Client: What is the target, and where is its site?

Consultant: It is a proprotein convertase P-domain-containing protein from Virgisporangium, possibly just one domain of it. The site spans several strands and their neighboring loops.

Client: The target sequence is: ASKVTNAASGSPNKLVFTGNIKPTGTPAGTTVYIINPTVLPIADRATVESPITVANAAGNGSRTAQVKVSARHTDRGDLAVFLIAPDGTQYTLKTATSGDDVANLNAAYTVDLSGEVRAGTWKLRVQDQFAGDTGTLDTWNLTI

The starting design, an 89-residue minibinder, is: DNLLSDEYSFRIEGDVPEEKLQEVADKIIKKLEKLKENYGIEFRAPNGEFYRFPGSSTKSAEDFLNEMKNILEEISKEFGVKFTFTFSQ

Co-folded model of the target and the binder:
Amino acid sequence: ASKVTNAASGSPNKLVFTGNIKPTGTPAGTTVYIINPTVLPIADRATVESPITVANAAGNGSRTAQVKVSARHTDRGDLAVFLIAPDGTQYTLKTATSGDDVANLNAAYTVDLSGEVRAGTWKLRVQDQFAGDTGTLDTWNLTI
Amino acid sequence: DNLLSDEYSFRIEGDVPEEKLQEVADKIIKKLEKLKENYGIEFRAPNGEFYRFPGSSTKSAEDFLNEMKNILEEISKEFGVKFTFTFSQ
Repeated sequence: ASKVTNAASGSPNKLVFTGNIKPTGTPAGTTVYIINPTVLPIADRATVESPITVANAAGNGSRTAQVKVSARHTDRGDLAVFLIAPDGTQYTLKTATSGDDVANLNAAYTVDLSGEVRAGTWKLRVQDQFAGDTGTLDTWNLTI
Repeated sequence: DNLLSDEYSFRIEGDVPEEKLQEVADKIIKKLEKLKENYGIEFRAPNGEFYRFPGSSTKSAEDFLNEMKNILEEISKEFGVKFTFTFSQ
């Protein structure tokens, strides 16, 4: 059987769609949305960082940029979550909360990134700040 | 690119294993087709085929962005695929 030819990218391992829509109403400018589905273990009392690289995007981030995080953990309260900008600036998305023993973190955070040049490598930093539990960072995404 | 100039453009890029590319592309095509009722949508798929669904513009650009984020998150979870979605006027 023939392989699918990807005319837009010239690579069989890269999927590309290009298109147009005609909506009502508008936000201005360009939005970039990137998903990182790489699962990373979070060892007890450990810090992990997961990258998203924003390429080919001029200008600064949005005042209403969004970060969505999915992590498995026995106690989500053990986790602190930060977004690290390409220039190293740290944005606190979630602090650890003693007594929050709800399993798993599935949250969306709005963050003002208008002070940041958006091109470059952003990192989600997740820290387990209390002893006794482990988990995984399952996926996260950035809308900027 | 021979796409018609329009008010908003989008681009989807994915790192997809060669053996899964057609399956992932077909799922995206099916999801995009379901949006035709609200956005008047046209796009070029990875194999170069062009799709055009003229429709009524009944939802906002923000609605489209949110729907695309949900679609791509679902497919990313199913296939373990990194996606980049760019959406601009």

How do they meet?

Consultant: Binder strands pair with the target's backbone along N13 to K22 and T31 to I35, while binder side chains gather around target L15, F17, I21, P23 and Y33. All structures and binding outcomes here are computed, not measured. Each round is compared with the baseline, the best design so far.

Client: Binder T58 grazes target T24, and binder F83 packs against target I35 and pairs with its backbone. Give me a call on T58A with F83N: keep, cut, or indifferent?

Consultant: Cut; predicted binding worsens greatly. No reliable pose emerges. Polar asparagine is probably a poor partner for an isoleucine, though the two substitutions aren't separated.

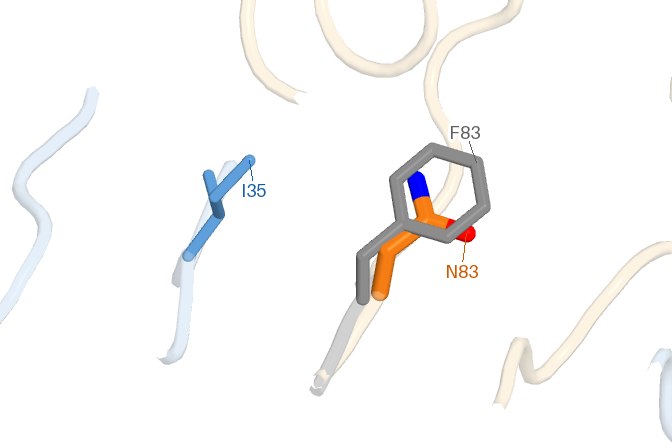
F83N near target I35, with the variant laid onto the earlier pose, the old side chain gray, the new one orange and the target blue. In every panel, a dashed line is a polar contact in that particular model; the description keeps to bonds found in a majority of the models.

Client: In the second helix, binder L65 touches target T31, and binder E73 forms a salt bridge with target K68. Is L65M with E73S expected to increase affinity?

Consultant: No; a decrease is expected. Methionine reaches target Y33 as well as T31, but serine only brushes Y33 and I35. Losing the charge pair may outweigh the added packing.

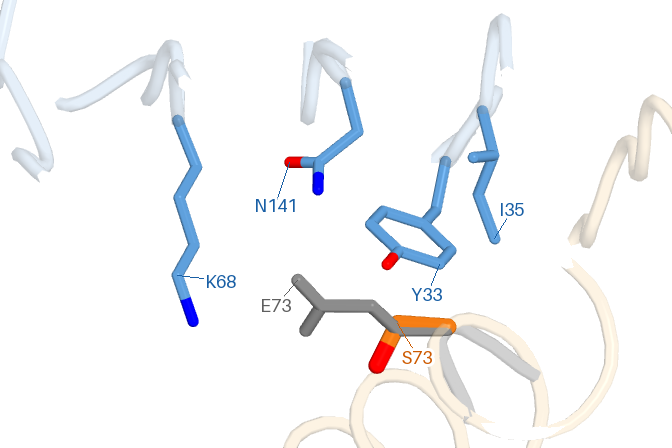
E73S with target Y33, I35, K68 and N141.

Client: Binder L4, in a loop, has no steady contact. Binder F87 packs against target I21 and pairs with the T31 backbone. Any binding benefit from L4F with F87M?

Consultant: Yes, a predicted benefit, and both enter the baseline. The new phenylalanine rests on target N20, while methionine keeps the backbone bond but leaves I21. The added loop contact may help, but neither substitution can take sole credit.

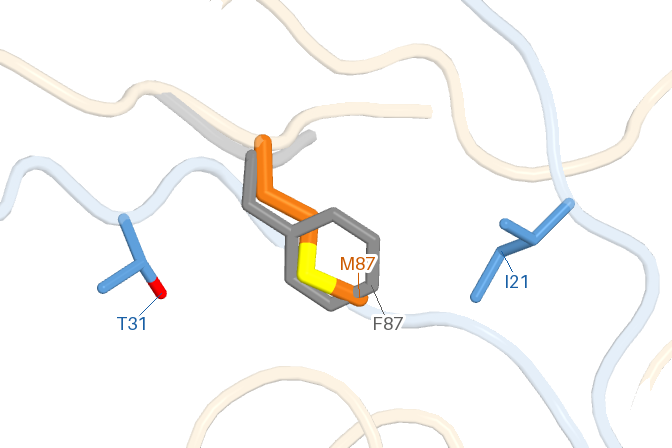
F87M with target I21 and T31.

Client: In the first strand, binder F10 pairs with target G19 and packs against G19, N20 and I21. Can F10M be regarded as beneficial for engagement?

Consultant: Yes, it is predicted to be beneficial, and it carries forward. Methionine holds only the G19 contacts, while binder Y8 now reaches target I21. A flexible chain may let its neighbors settle better than the rigid ring does.

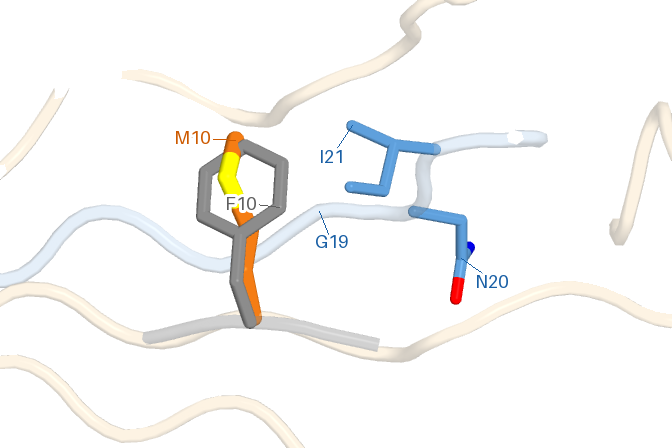
F10M with target G19, N20 and I21.

Client: Binder G40, in the second strand, pairs with the backbone of target K22, and binder S76 sits against target I35. Keep or cut G40N with S76D?

Consultant: Cut; modelled binding is far worse, with no dependable pose. Asparagine may crowd the glycine's spot, and aspartate puts a charge beside a hydrophobic side chain. Either could be responsible.

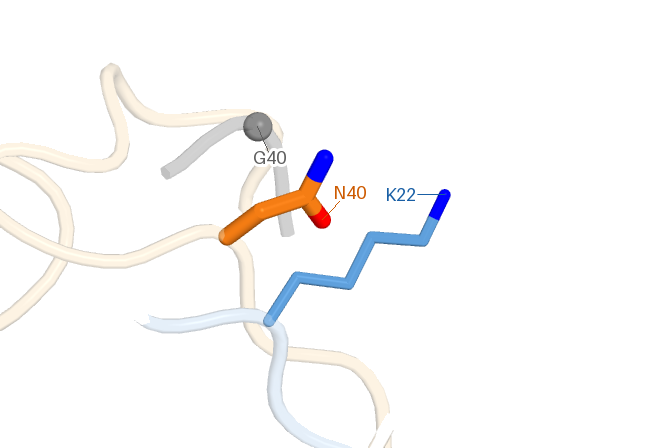
G40N with target K22.

Client: Binder F43 packs against target F17. Binder F85 lies against target Y33 and pairs with its backbone. Should F43N with F85M increase affinity?

Consultant: No; a large decrease is expected, and the pose shifts. Methionine retains both Y33 contacts, but asparagine finds no steady partner. That suggests lost hydrophobic cover on F17 is the bigger problem, without proving it.

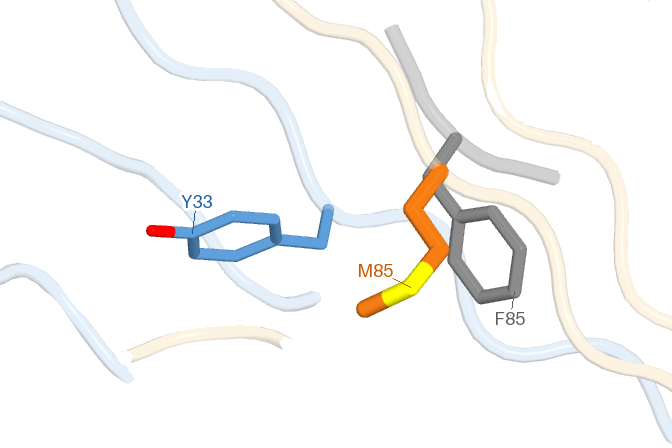
F85M with target Y33.

Client: Binder F83, in the fourth strand, has both backbone and side-chain contact with target I35. Any benefit from F83L alone?

Consultant: None. It's a serious predicted liability. Leucine preserves the backbone bond but loses the packing. Hydrophobicity alone seems insufficient; the ring's reach probably matters.

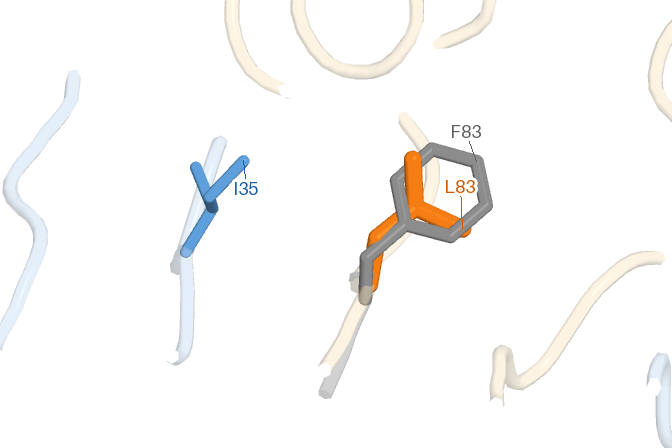
F83L with target I35.

Client: Binder K59, in a loop, makes backbone hydrogen bonds with target T24, and binder A61, in the second helix, touches target P23. Can K59H with A61I be regarded as beneficial?

Consultant: No, the pair is predicted to be strongly detrimental. Both positions keep their contacts, but the backbone bond from binder Y39 to target K22 disappears. Branched isoleucine may be too bulky here, although histidine could contribute.

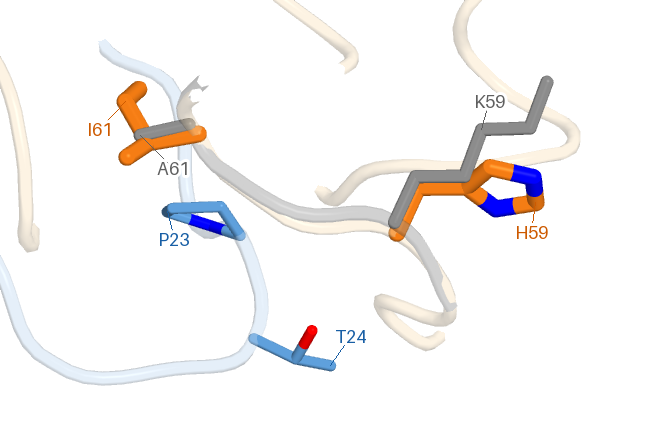
A61I and K59H with target P23 and T24.

Client: Binder A45, in the second strand, packs against target F17. What's the call on A45G?

Consultant: Indifferent; predicted binding is about flat, so the baseline stands. Glycine only skims target A8, V16 and F17, while binder P46 gains a backbone bond to target A8. That may offset the missing methyl group.

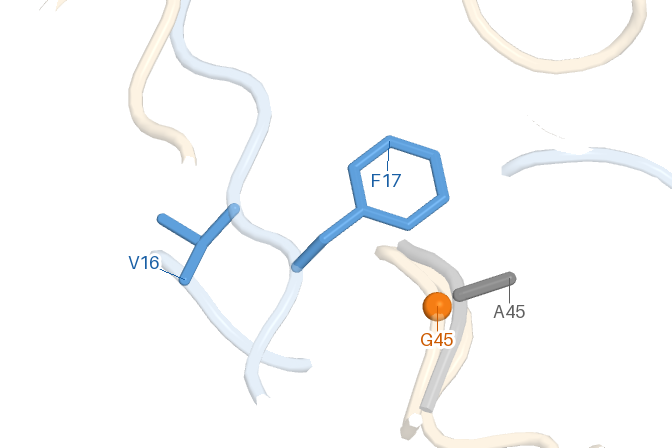
A45G with target V16 and F17.

Client: Binder M10 packs and pairs with target G19, as binder F83 does with target I35. Is M10H with F83D expected to increase affinity?

Consultant: No; a steep decrease is expected, and no trustworthy pose remains. Since even leucine falls short at binder position 83, a charged aspartate is the likelier cause. Histidine's own effect stays unknown.

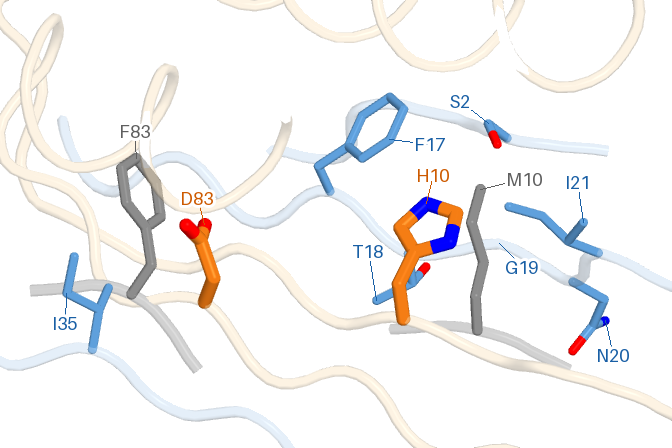
M10H and F83D with target S2, F17, T18, G19, N20, I21 and I35.

Client: Binder E18, in the first helix, has a backbone hydrogen bond to target N13. Any benefit from E18W?

Consultant: None. It's a predicted liability. Tryptophan keeps that bond and adds packing on target P12, but binder contacts with target K22, Y33 and I35 drop away elsewhere. The local contacts don't explain the decline.

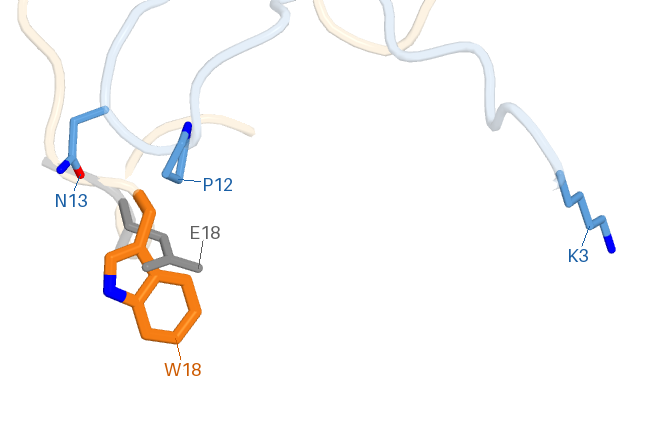
E18W with target K3, P12 and N13.

Client: Binder E73 now touches target I35 besides bridging to K68, and binder T84 rests on target I34. Can E73D with T84K be considered beneficial?

Consultant: No, it is highly detrimental in the predictions, which give no credible pose. Aspartate keeps the charge but may be too short for the bridge, and lysine may suit I34 poorly. The blame can't be divided.

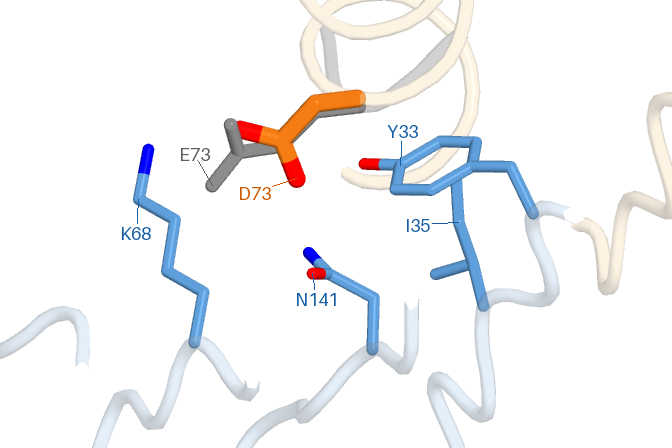
E73D with target Y33, I35, K68 and N141.

Client: In the baseline, binder F4 packs against target K22, and binder E73 meets target I35 and K68. Keep or cut F4V with E73R?

Consultant: Cut; computed binding worsens. Valine makes no lasting contact, and arginine puts a positive charge near K68. Repulsion plausibly contributes, though glutamate is never replaced on its own in these rounds.

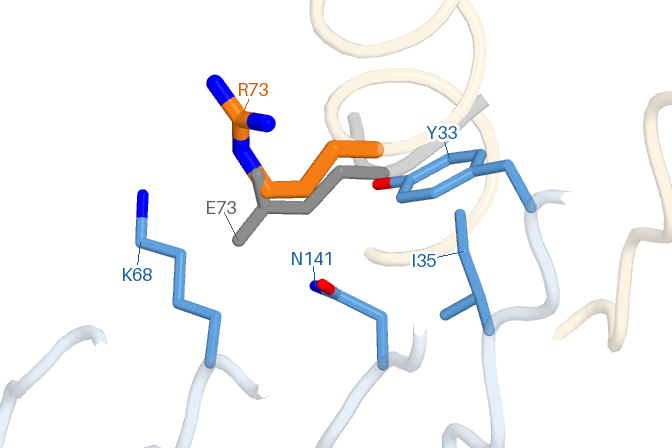
E73R with target Y33, I35, K68 and N141.

Client: Binder N2 lightly touches target N20, and binder L32, in the first helix, packs against target F17. Should N2V with L32M raise affinity?

Consultant: No; a decrease is expected. Valine has no steady contact, while methionine still meets F17. These small differences offer no clear explanation.

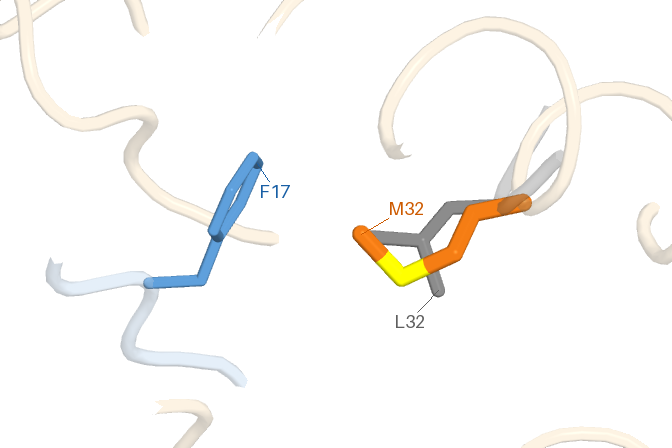
L32M with target F17.

Client: Binder A61 sits against target P23. Any benefit from A61R?

Consultant: None. It's a major predicted liability. Arginine only grazes target P23 and T31, and binder Y39 loses its backbone bond to target K22. Together with the isoleucine variant, this suggests little room for a large side chain.

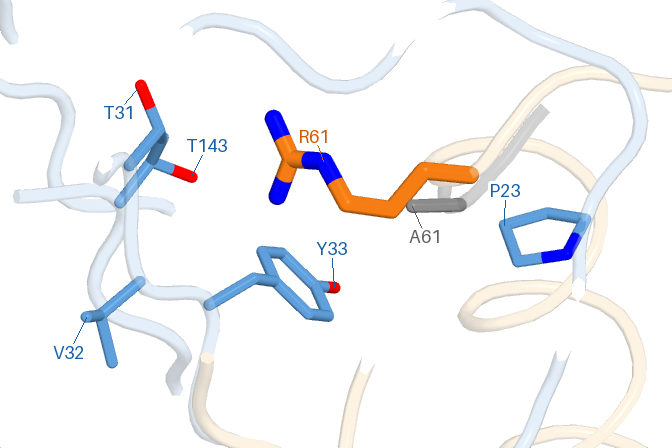
A61R with target P23, T31, V32, Y33 and T143, the old binder laid onto the new pose.

Client: Binder V16, in the first strand, pairs with target N13 and packs against L15. Binder G40 pairs with target K22. Can V16A with G40S be regarded as beneficial?

Consultant: No, it is predicted to be very detrimental. Both backbone bonds survive, but alanine no longer reaches L15. Serine may disturb a spot suited to glycine, though this round alone can't assign the cause.

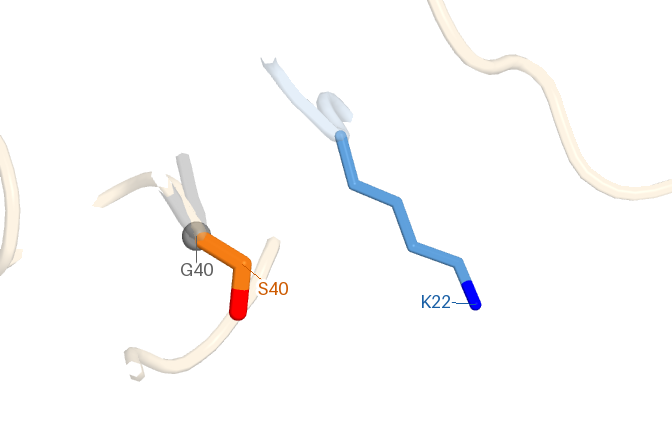
G40S with target K22.

Client: Binder S76, in the second helix, rests against target I35. What's the call on S76D by itself?

Consultant: Cut; predicted binding worsens sharply, with no convincing pose. Burying a carboxylate against isoleucine is probably costly. This substitution could account for the earlier result with G40N unaided.

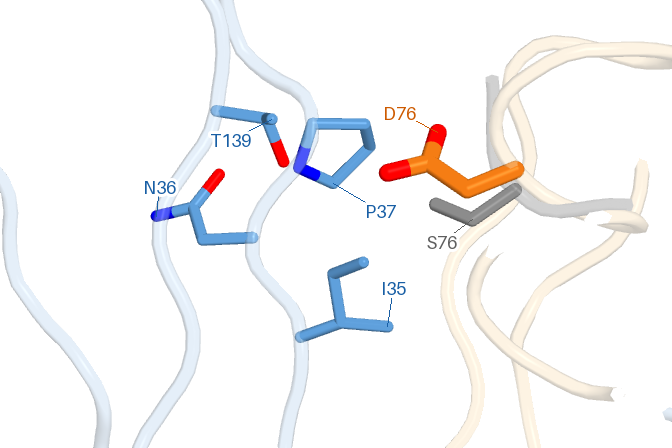
S76D with target I35, N36, P37 and T139, the variant laid onto the earlier pose.

Client: Binder F64, also in that helix, packs against target I21. Is F64N expected to increase affinity?

Consultant: No; a large decrease is expected. Asparagine holds no steady contact. Binder M10 and Y39 pick up contacts with I21, but apparently cannot make up for the large hydrophobic ring.

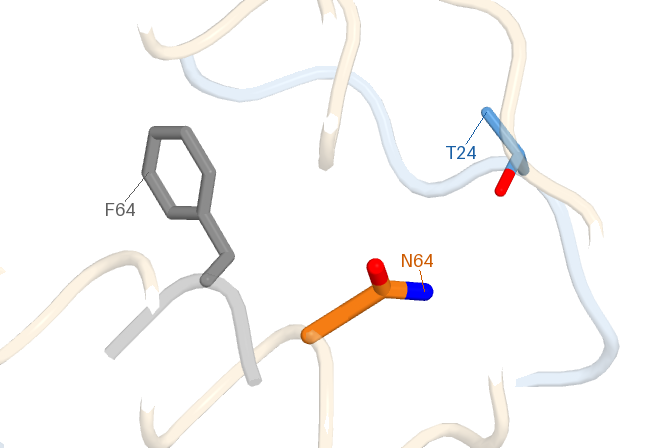
F64N with target T24, the old binder laid onto the new pose.

Client: Binder V16 contacts target N13 and L15, and binder A61 touches target P23. Any benefit from V16A with A61S?

Consultant: Yes, a predicted benefit, and both join the baseline. Alanine keeps the N13 backbone bond but gives up L15, while binder L21 gains target N13 and K14, perhaps using the freed space. Serine is small and still fits against P23. Neither earns the credit alone, but V16A's presence here points to G40S as the trouble in their earlier pairing.

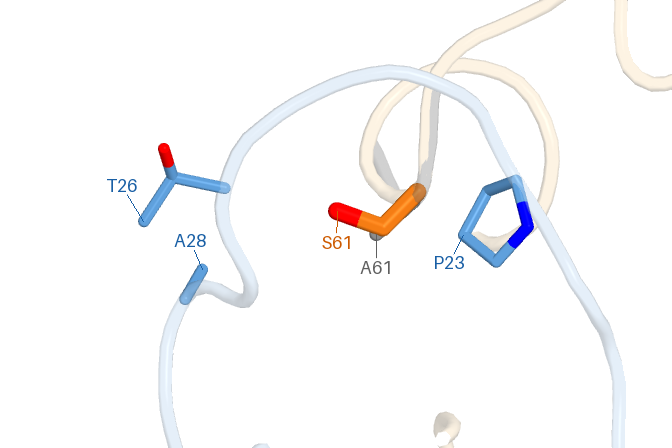
A61S with target P23, T26 and A28.

Client: Which design is best overall?

Consultant: The one carrying L4F, M10 from F10M, V16A, A61S and F87M. It has a confidently modelled interface and is predicted to bind far better than the start. Its sequence is: DNLFSDEYSMRIEGDAPEEKLQEVADKIIKKLEKLKENYGIEFRAPNGEFYRFPGSSTKSSEDFLNEMKNILEEISKEFGVKFTFTMSQ

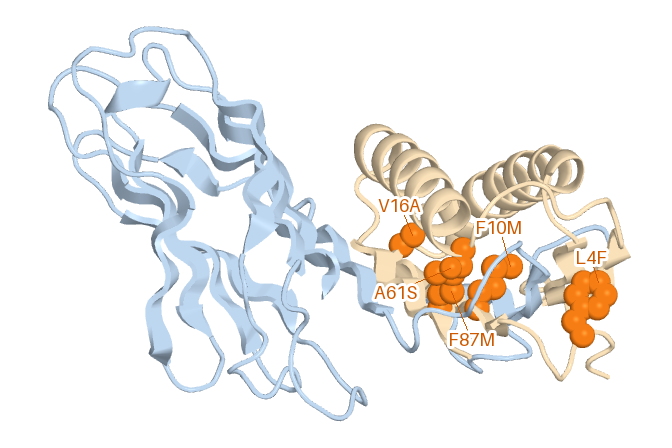
The final complex, target pale blue and binder pale orange, with side chains that differ from the start as orange spheres.

Client: So what does this target want from a binder?

Consultant: The predictions favor backbone pairing along both target stretches, backed by hydrophobic packing. The clearest side-chain preferences are phenylalanine at binder 64, against target I21, and at binder 83, against target I35. Target F17 is covered by binder I12, A25, I28, I29, L32 and F43, and target Y33 by binder K69, L72 and F85. Methionine is favored over phenylalanine at binder 10.

They also favor small residues at binder 61, beside target P23, and serine over aspartate at binder 76. Paired substitutions suggest, less firmly, keeping glycine at binder 40, phenylalanine at 43, and glutamate at 73 opposite target K68. Avoid bulk against target P23, positive charge facing K68, a buried charge beside I35, and smaller or polar replacements for the rings on I21 and I35.